The target is an SMP-30/Gluconolactonase/LRE-like region domain-containing protein from Halomonas.

Target sequence: MKRLADIGISNGLAFSPDRRWLYHTDSLSRQILRYAFDVGSGTLGKGESWVDLERLGLPGVPDGAAVDSEGCYWSALYGGGRIVRFSSGGELLAEHPVPCPHPTMVAFGGPDLRTLFITTATQHLDAAGKARWPMAGSLLEMKVGVAGLAEPAFGRV

Starting nanobody, numbered sequentially along the chain: QVQLQESGGGLVQAGGSLRLSCAASRSIFSLKHFNWYRQPPGMQRELVATIYGDVLFYYADSVKGRFTISRDRARNTVYLQMNSLKPEDTGVYYCNADNPDVSTPGSDDYWGQGTQVTVSS

A model of the two together, with the target as the first chain:
Amino acid sequence: MKRLADIGISNGLAFSPDRRWLYHTDSLSRQILRYAFDVGSGTLGKGESWVDLERLGLPGVPDGAAVDSEGCYWSALYGGGRIVRFSSGGELLAEHPVPCPHPTMVAFGGPDLRTLFITTATQHLDAAGKARWPMAGSLLEMKVGVAGLAEPAFGRV
Amino acid sequence: QVQLQESGGGLVQAGGSLRLSCAASRSIFSLKHFNWYRQPPGMQRELVATIYGDVLFYYADSVKGRFTISRDRARNTVYLQMNSLKPEDTGVYYCNADNPDVSTPGSDDYWGQGTQVTVSS
Repeated sequence: MKRLADIGISNGLAFSPDRRWLYHTDSLSRQILRYAFDVGSGTLGKGESWVDLERLGLPGVPDGAAVDSEGCYWSALYGGGRIVRFSSGGELLAEHPVPCPHPTMVAFGGPDLRTLFITTATQHLDAAGKARWPMAGSLLEMKVGVAGLAEPAFGRV
Repeated sequence: QVQLQESGGGLVQAGGSLRLSCAASRSIFSLKHFNWYRQPPGMQRELVATIYGDVLFYYADSVKGRFTISRDRARNTVYLQMNSLKPEDTGVYYCNADNPDVSTPGSDDYWGQGTQVTVSS
């Protein structure tokens, strides 16, 4: 029996909208794993390799992630200079280049949840790299055609 | 030969607005990655705003909420709309295009000649 606590600290942790699937990223293997999740018991099924970046020919390592309202998984490819979108079945739907090599995390926001906020890192950049990618280390915003998932409201009147 | 040409600078009172334009040749406009930089008097040039693929944006903290970068594909032109201008926004503004792709070897940048923006208090 595997529980959420047994995963520990992991990148790319996200639920499907119906919470029947839990995703997480194994950056070292360059894979995204998927677990069936039992909402009632809080237990995980057998983990499986859902997406393998090496087999897809994608660059970098999968880092932070978020799931959108259509159940698609958005992954920041650290060292790969892009954000990628996978269908719920693990098909690559889109590649979105960013103007720096190290996107790290993504999150949906904005009034309509159609803004993807992207964090970036300067790690492993020398002076030439920082000059080439002067926005590295900053927060980027991307307009997207699909909404993220709404969060519960707090502090209601 | 000038491949990027800025216009729209000038003298404006604090709180006012300007729109800068950057006309690009068709081949440069196809790069899809455009930046506005500025050089304040006596200071180093700094990145102000970025647009990539019409959907991805960066703004320096000093201009967030006041400046907007955009592109017009029909006119091969990039804009910087500058609202609520402050004296600190004074400087020469430069348009820049390049290819930021990590898998591509570095290539020549394209730069305009600059346009002066002066914000008086």

All structures and changes in binding described here are computed, not measured.

## Trial 1: Phe57→Tyr

Predicted binding strength for the Phe57→Tyr variant is lower than for the starting nanobody, which remains the parent sequence. Either ring at this CDR2 position lies against target Lys143, and the main chain keeps its hydrogen bond to the backbone of target Glu141. Binder Tyr52 does lose contact with target Pro99, but nothing local explains the cost of the added hydroxyl.

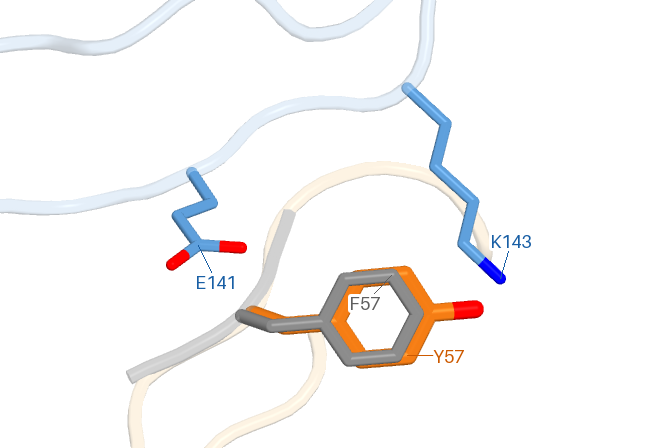
Phe57→Tyr beside target Glu141 and Lys143, with the old side chain gray, the new one orange and target residues blue. The close-ups each come from a single predicted structure, whose polar contacts are dashed; the text follows the consensus of the predictions, so the two can differ.

## Trial 2: Tyr52→Phe

The Tyr52→Phe variant's computed affinity falls sharply. In the parent sequence, this CDR2 tyrosine covers target Pro97, Val98 and Pro99, where a strand runs into a loop. Without the hydroxyl, the nanobody cannot be placed reliably. The group may help position the ring, although no hydrogen bond to the target is evident.

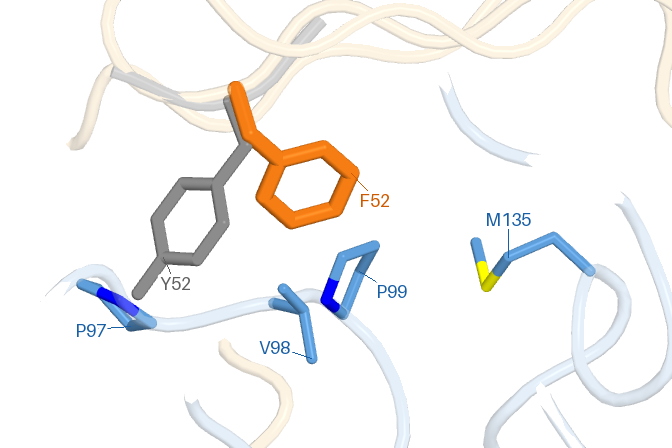
Tyr52→Phe with target Pro97, Val98, Pro99 and Met135.

## Trial 3: Tyr58→Glu

With Tyr58→Glu, the nanobody is expected to bind far less strongly. The CDR2 tyrosine rests on target Met135, Ser138 and Leu140, whereas the glutamate variant has no convincing bound arrangement. A carboxylate is probably a poor replacement for a broad ring on this largely nonpolar patch.

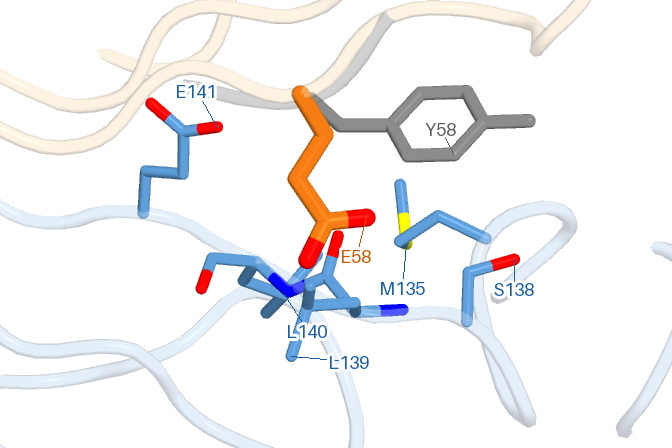
Tyr58→Glu laid onto the parent's pose, with target Met135, Ser138, Leu139, Leu140 and Glu141.

## Trial 4: Leu56→Ile

Modelled binding for the Leu56→Ile variant is much weaker than for the parent sequence. Leu56, also in CDR2, fits against target Val98, Pro99 and Leu140, and its isomer leaves the docking uncertain. Since hydrophobicity hardly changes, shape is the likelier cause.

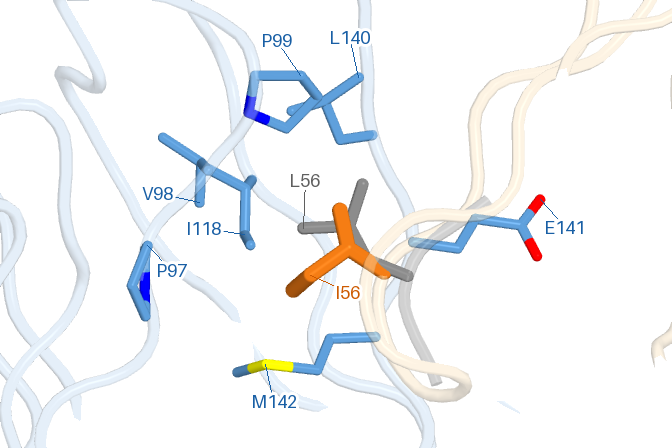
Leu56→Ile among target residues including Val98, Pro99, Leu140 and Met142.

## Trial 5: Pro100→Ile

The Pro100→Ile variant's predicted affinity increases. The CDR3 proline sits on target Pro99, with a hydrogen bond from its backbone to target Trp133. Isoleucine instead leans against target Arg132 and Trp133. Binder His33 leaves target Pro99, and the backbones of binder Asp101 and Thr104 give up their hydrogen bonds to Arg132.

A freer backbone and a larger aliphatic surface beside the indole may outweigh those losses. Ile100 enters the parent sequence.

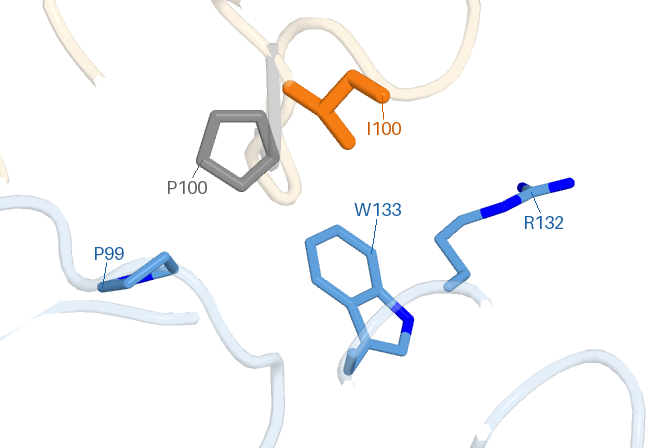
Pro100→Ile with target Pro99, Arg132 and Trp133.

## Trial 6: Tyr52→Trp

If the new parent sequence takes Tyr52→Trp, it is predicted to bind less strongly. Tryptophan meets target Pro97, Val98 and Pro99 just as tyrosine does, so the contacts do not explain the decline. The larger ring finds no new partner, and tyrosine stays.

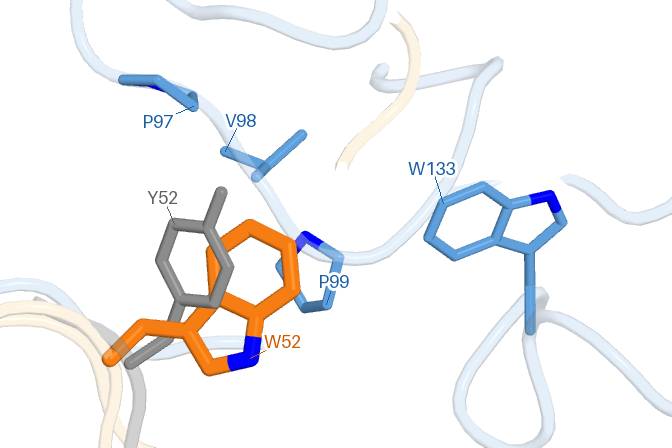
Tyr52→Trp with target Pro97, Val98, Pro99 and Trp133.

## Trial 7: Tyr52→Phe and Tyr58→Phe

Computed binding strength with Tyr52→Phe and Tyr58→Phe is below that of the parent sequence. Phe52 retains target Pro97 and Pro99 but loses Val98, while Phe58 keeps target Met135, Ser138 and Leu140. Binder Val102 picks up target Trp133. The lost contact and trial 2 cast suspicion on position 52, but the effect of Phe58 is not isolated.

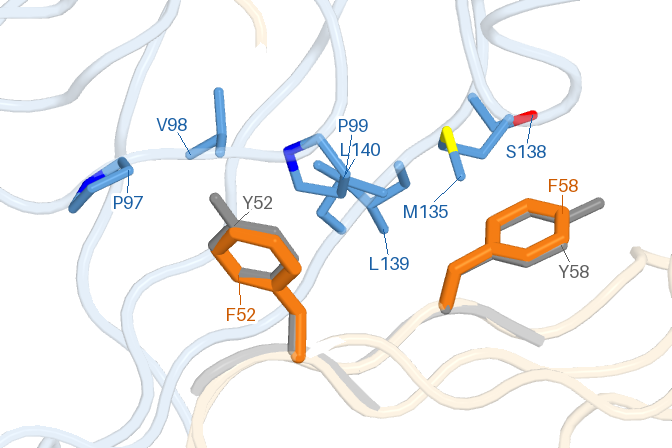
Tyr52→Phe and Tyr58→Phe with target Pro97 to Pro99, Met135 and Ser138 to Leu140.

## Trial 8: Val55→Ile and Phe57→Thr

Predicted affinity drops steeply with Val55→Ile and Phe57→Thr. In the parent sequence, these positions pair backbone to backbone with a target strand, at Lys143 and Glu141 respectively. Val55 also lies on target Met142, and Phe57 on Lys143. The variant gives no dependable complex. Removing the ring could undermine that pairing, though either substitution may contribute.

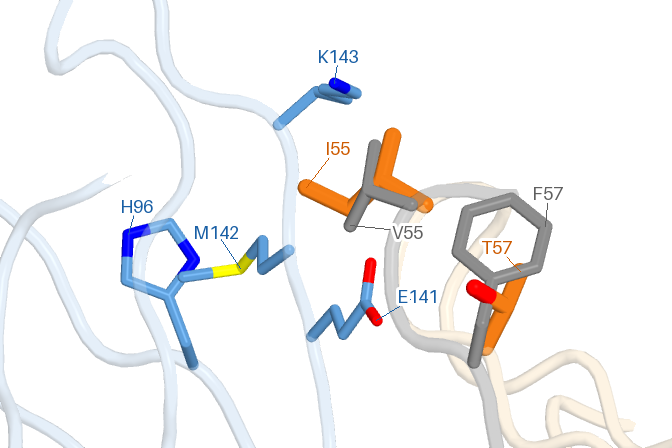
Val55→Ile and Phe57→Thr with target His96, Glu141, Met142 and Lys143.

## Trial 9: Asp101→Ser

Given Asp101→Ser, the nanobody is expected to bind much more weakly. The aspartate only grazes target Pro97, Val98 and Trp133, yet the serine variant has no well-defined position on the target. Such light contacts do not account for the loss, and an effect on CDR3 conformation is only a guess.

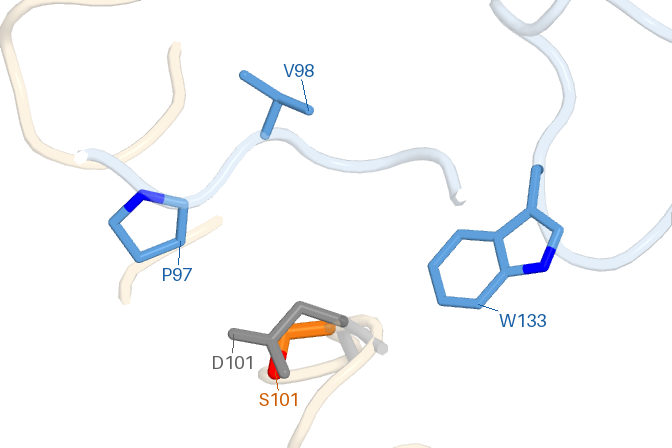
Asp101→Ser with target Pro97, Val98 and Trp133.

## Trial 10: Gly53→Asn

Modelled binding strength for the Gly53→Asn variant is higher than for the parent sequence. This CDR2 glycine has no consistent partner on the target, and asparagine just reaches target Pro97. That seems too little to explain the gain, which might instead come from restricting a flexible backbone. Asn53 is carried forward with Ile100.

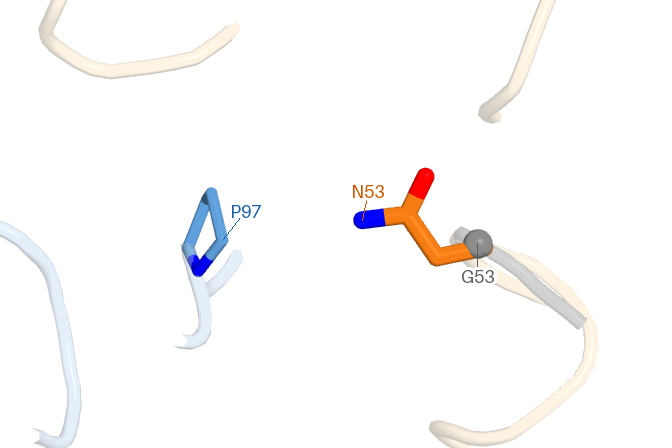
Gly53→Asn beside target Pro97.

## Trial 11: Tyr58→Met

The Tyr58→Met variant's computed affinity decreases greatly. Methionine still reaches target Met135, Ser138 and Leu140, so the partners are unchanged. Taken with the glutamate result, this suggests that the patch prefers a flat, rigid ring and that hydrophobicity alone is insufficient.

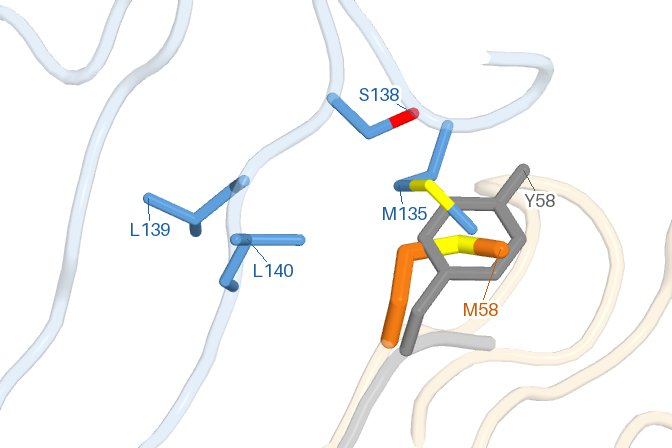
Tyr58→Met with target Met135, Ser138, Leu139 and Leu140.

## Trial 12: Val55→Ile and Asp98→Val

With Val55→Ile and Asp98→Val, the nanobody is predicted to bind far less strongly. Ile55 preserves the contact with target Met142 and the backbone hydrogen bond to target Lys143. Neither residue at binder position 98 engages the target consistently, so the interface offers no explanation. Asp98 may support CDR3 internally, but it is not tested alone.

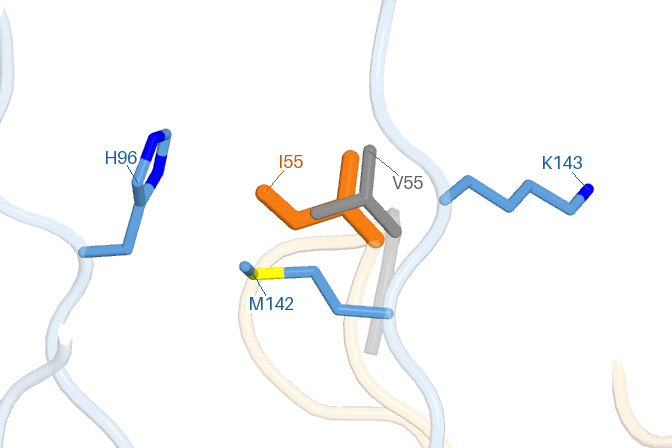
Val55→Ile with target His96, Met142 and Lys143.

## Trial 13: Thr50→Met

Predicted binding for the Thr50→Met variant is far weaker than for the parent sequence. The CDR2 threonine brushes target Met135, while methionine extends onto target Pro99. Binder Leu56 also gains target Met142, and binder Val102 gains target Cys100. The added contacts are a poor guide here, perhaps because the longer side chain disturbs how its neighbours sit.

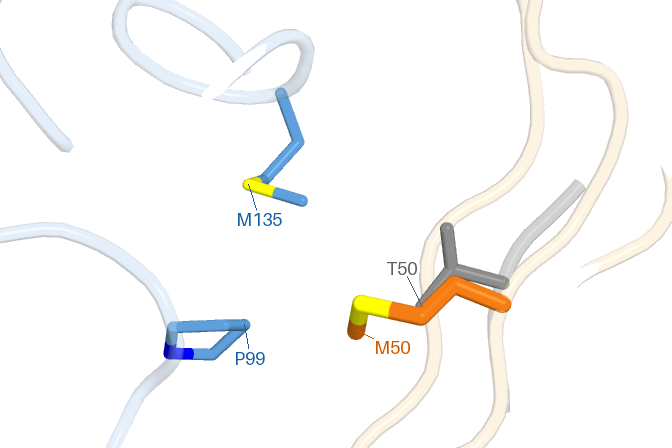
Thr50→Met with target Pro99 and Met135.

## Trial 14: Val55→Ile and Ser103→Asp

Computed affinity rises with Val55→Ile and Ser103→Asp. Ile55 engages target Met142 and Lys143 as valine does. In CDR3, Ser103 only skims target Arg82, whereas aspartate forms a salt bridge with it. The new charge pair is a plausible source of the gain, although neither substitution is made alone. Both join the parent sequence.

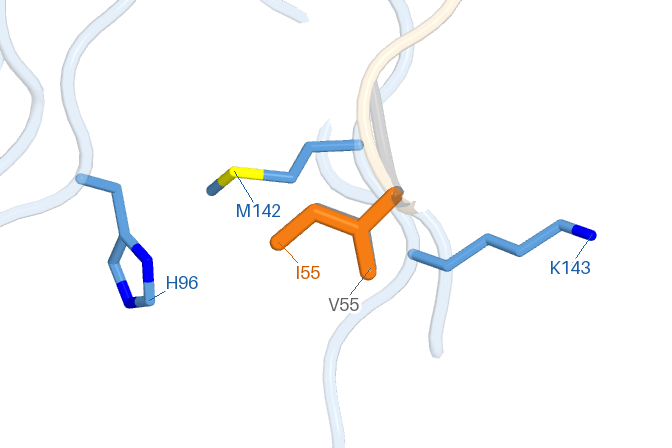
Val55→Ile beside target His96, Met142 and Lys143.

## Trial 15: Asp101→Ser and Thr104→Ser

If this parent sequence takes Asp101→Ser and Thr104→Ser, it is expected to bind about as strongly, and neither is kept. Ser101 loses a faint contact with target Pro97 but still grazes target Trp133. Binder position 104 has no lasting partner either way, and binder Val102 gains target Gly80. The contrast with trial 9 suggests that the need for Asp101 depends on the surrounding sequence.

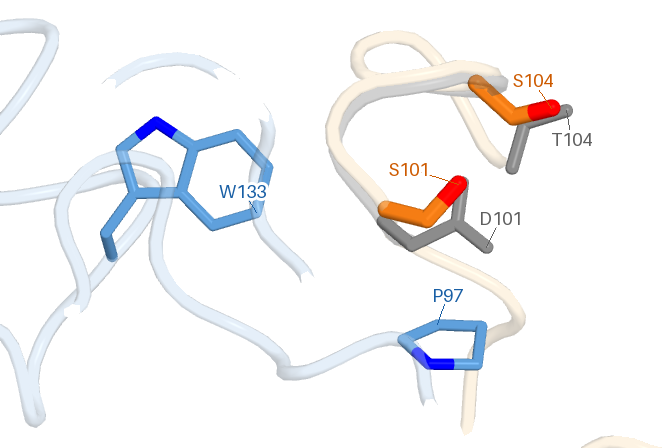
Asp101→Ser and Thr104→Ser with target Pro97 and Trp133.

## Trial 16: Leu56→Val and Asp101→Ser

Modelled binding strength with Leu56→Val and Asp101→Ser is roughly level with the parent sequence, which is retained. Val56 loses target Pro99 but holds Val98, Leu140 and Met142. Ser101 again only brushes target Trp133, and binder Val102 again reaches target Gly80. Valine is tolerated in this background, so branching near the backbone cannot by itself explain the isoleucine result in trial 4.

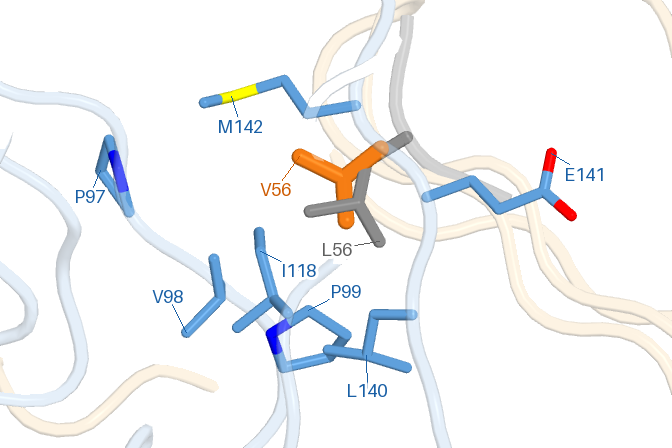
Leu56→Val among target residues including Val98, Pro99, Leu140 and Met142.

## What the predictions favor

The best design comes from trial 14 and carries Gly53→Asn, Val55→Ile, Pro100→Ile and Ser103→Asp. It is predicted to bind far more strongly than the starting nanobody, with a confidently modelled interface.

Final sequence: QVQLQESGGGLVQAGGSLRLSCAASRSIFSLKHFNWYRQPPGMQRELVATIYNDILFYYADSVKGRFTISRDRARNTVYLQMNSLKPEDTGVYYCNADNIDVDTPGSDDYWGQGTQVTVSS

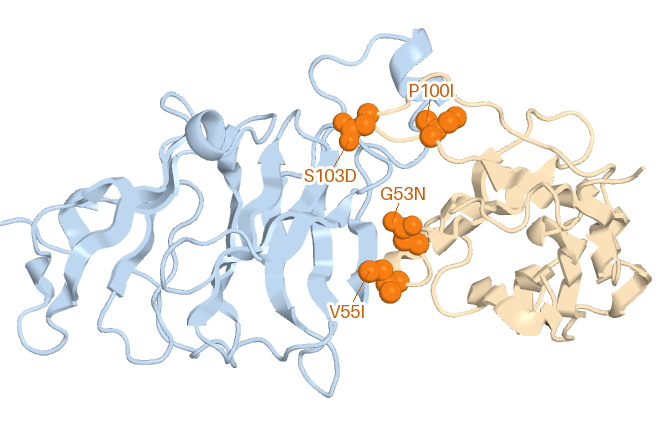
The final complex, with the target pale blue, the binder pale orange and the side chains that differ from the start as orange spheres.

The predictions favor a CDR2 that pairs its backbone with target Glu141 and Lys143 and covers the adjacent nonpolar surface. That means valine or isoleucine at binder position 55, leucine or possibly valine at 56, and phenylalanine at 57. Tyrosine is preferred at 52, over target Pro97 and Pro99, and at 58, over target Met135, Ser138 and Leu140. Asparagine does better than glycine at binder position 53. Framework Leu47 rests on target Pro134 and Met135, though no alternative is tested.

In CDR3, they favor aliphatic Ile100 and Val102 against target Trp133, and probably an acidic residue at 103 facing target Arg82.

They disfavor methionine at binder position 50, other rings at 52, isoleucine at 56, tyrosine at 57, and glutamate or methionine at 58. Thr57 and Val98 are suspect, though each appears only in a pair. Replacing binder Asp101 also calls for care, because serine there is tolerated in the later combinations but carries a large predicted cost in the earlier background.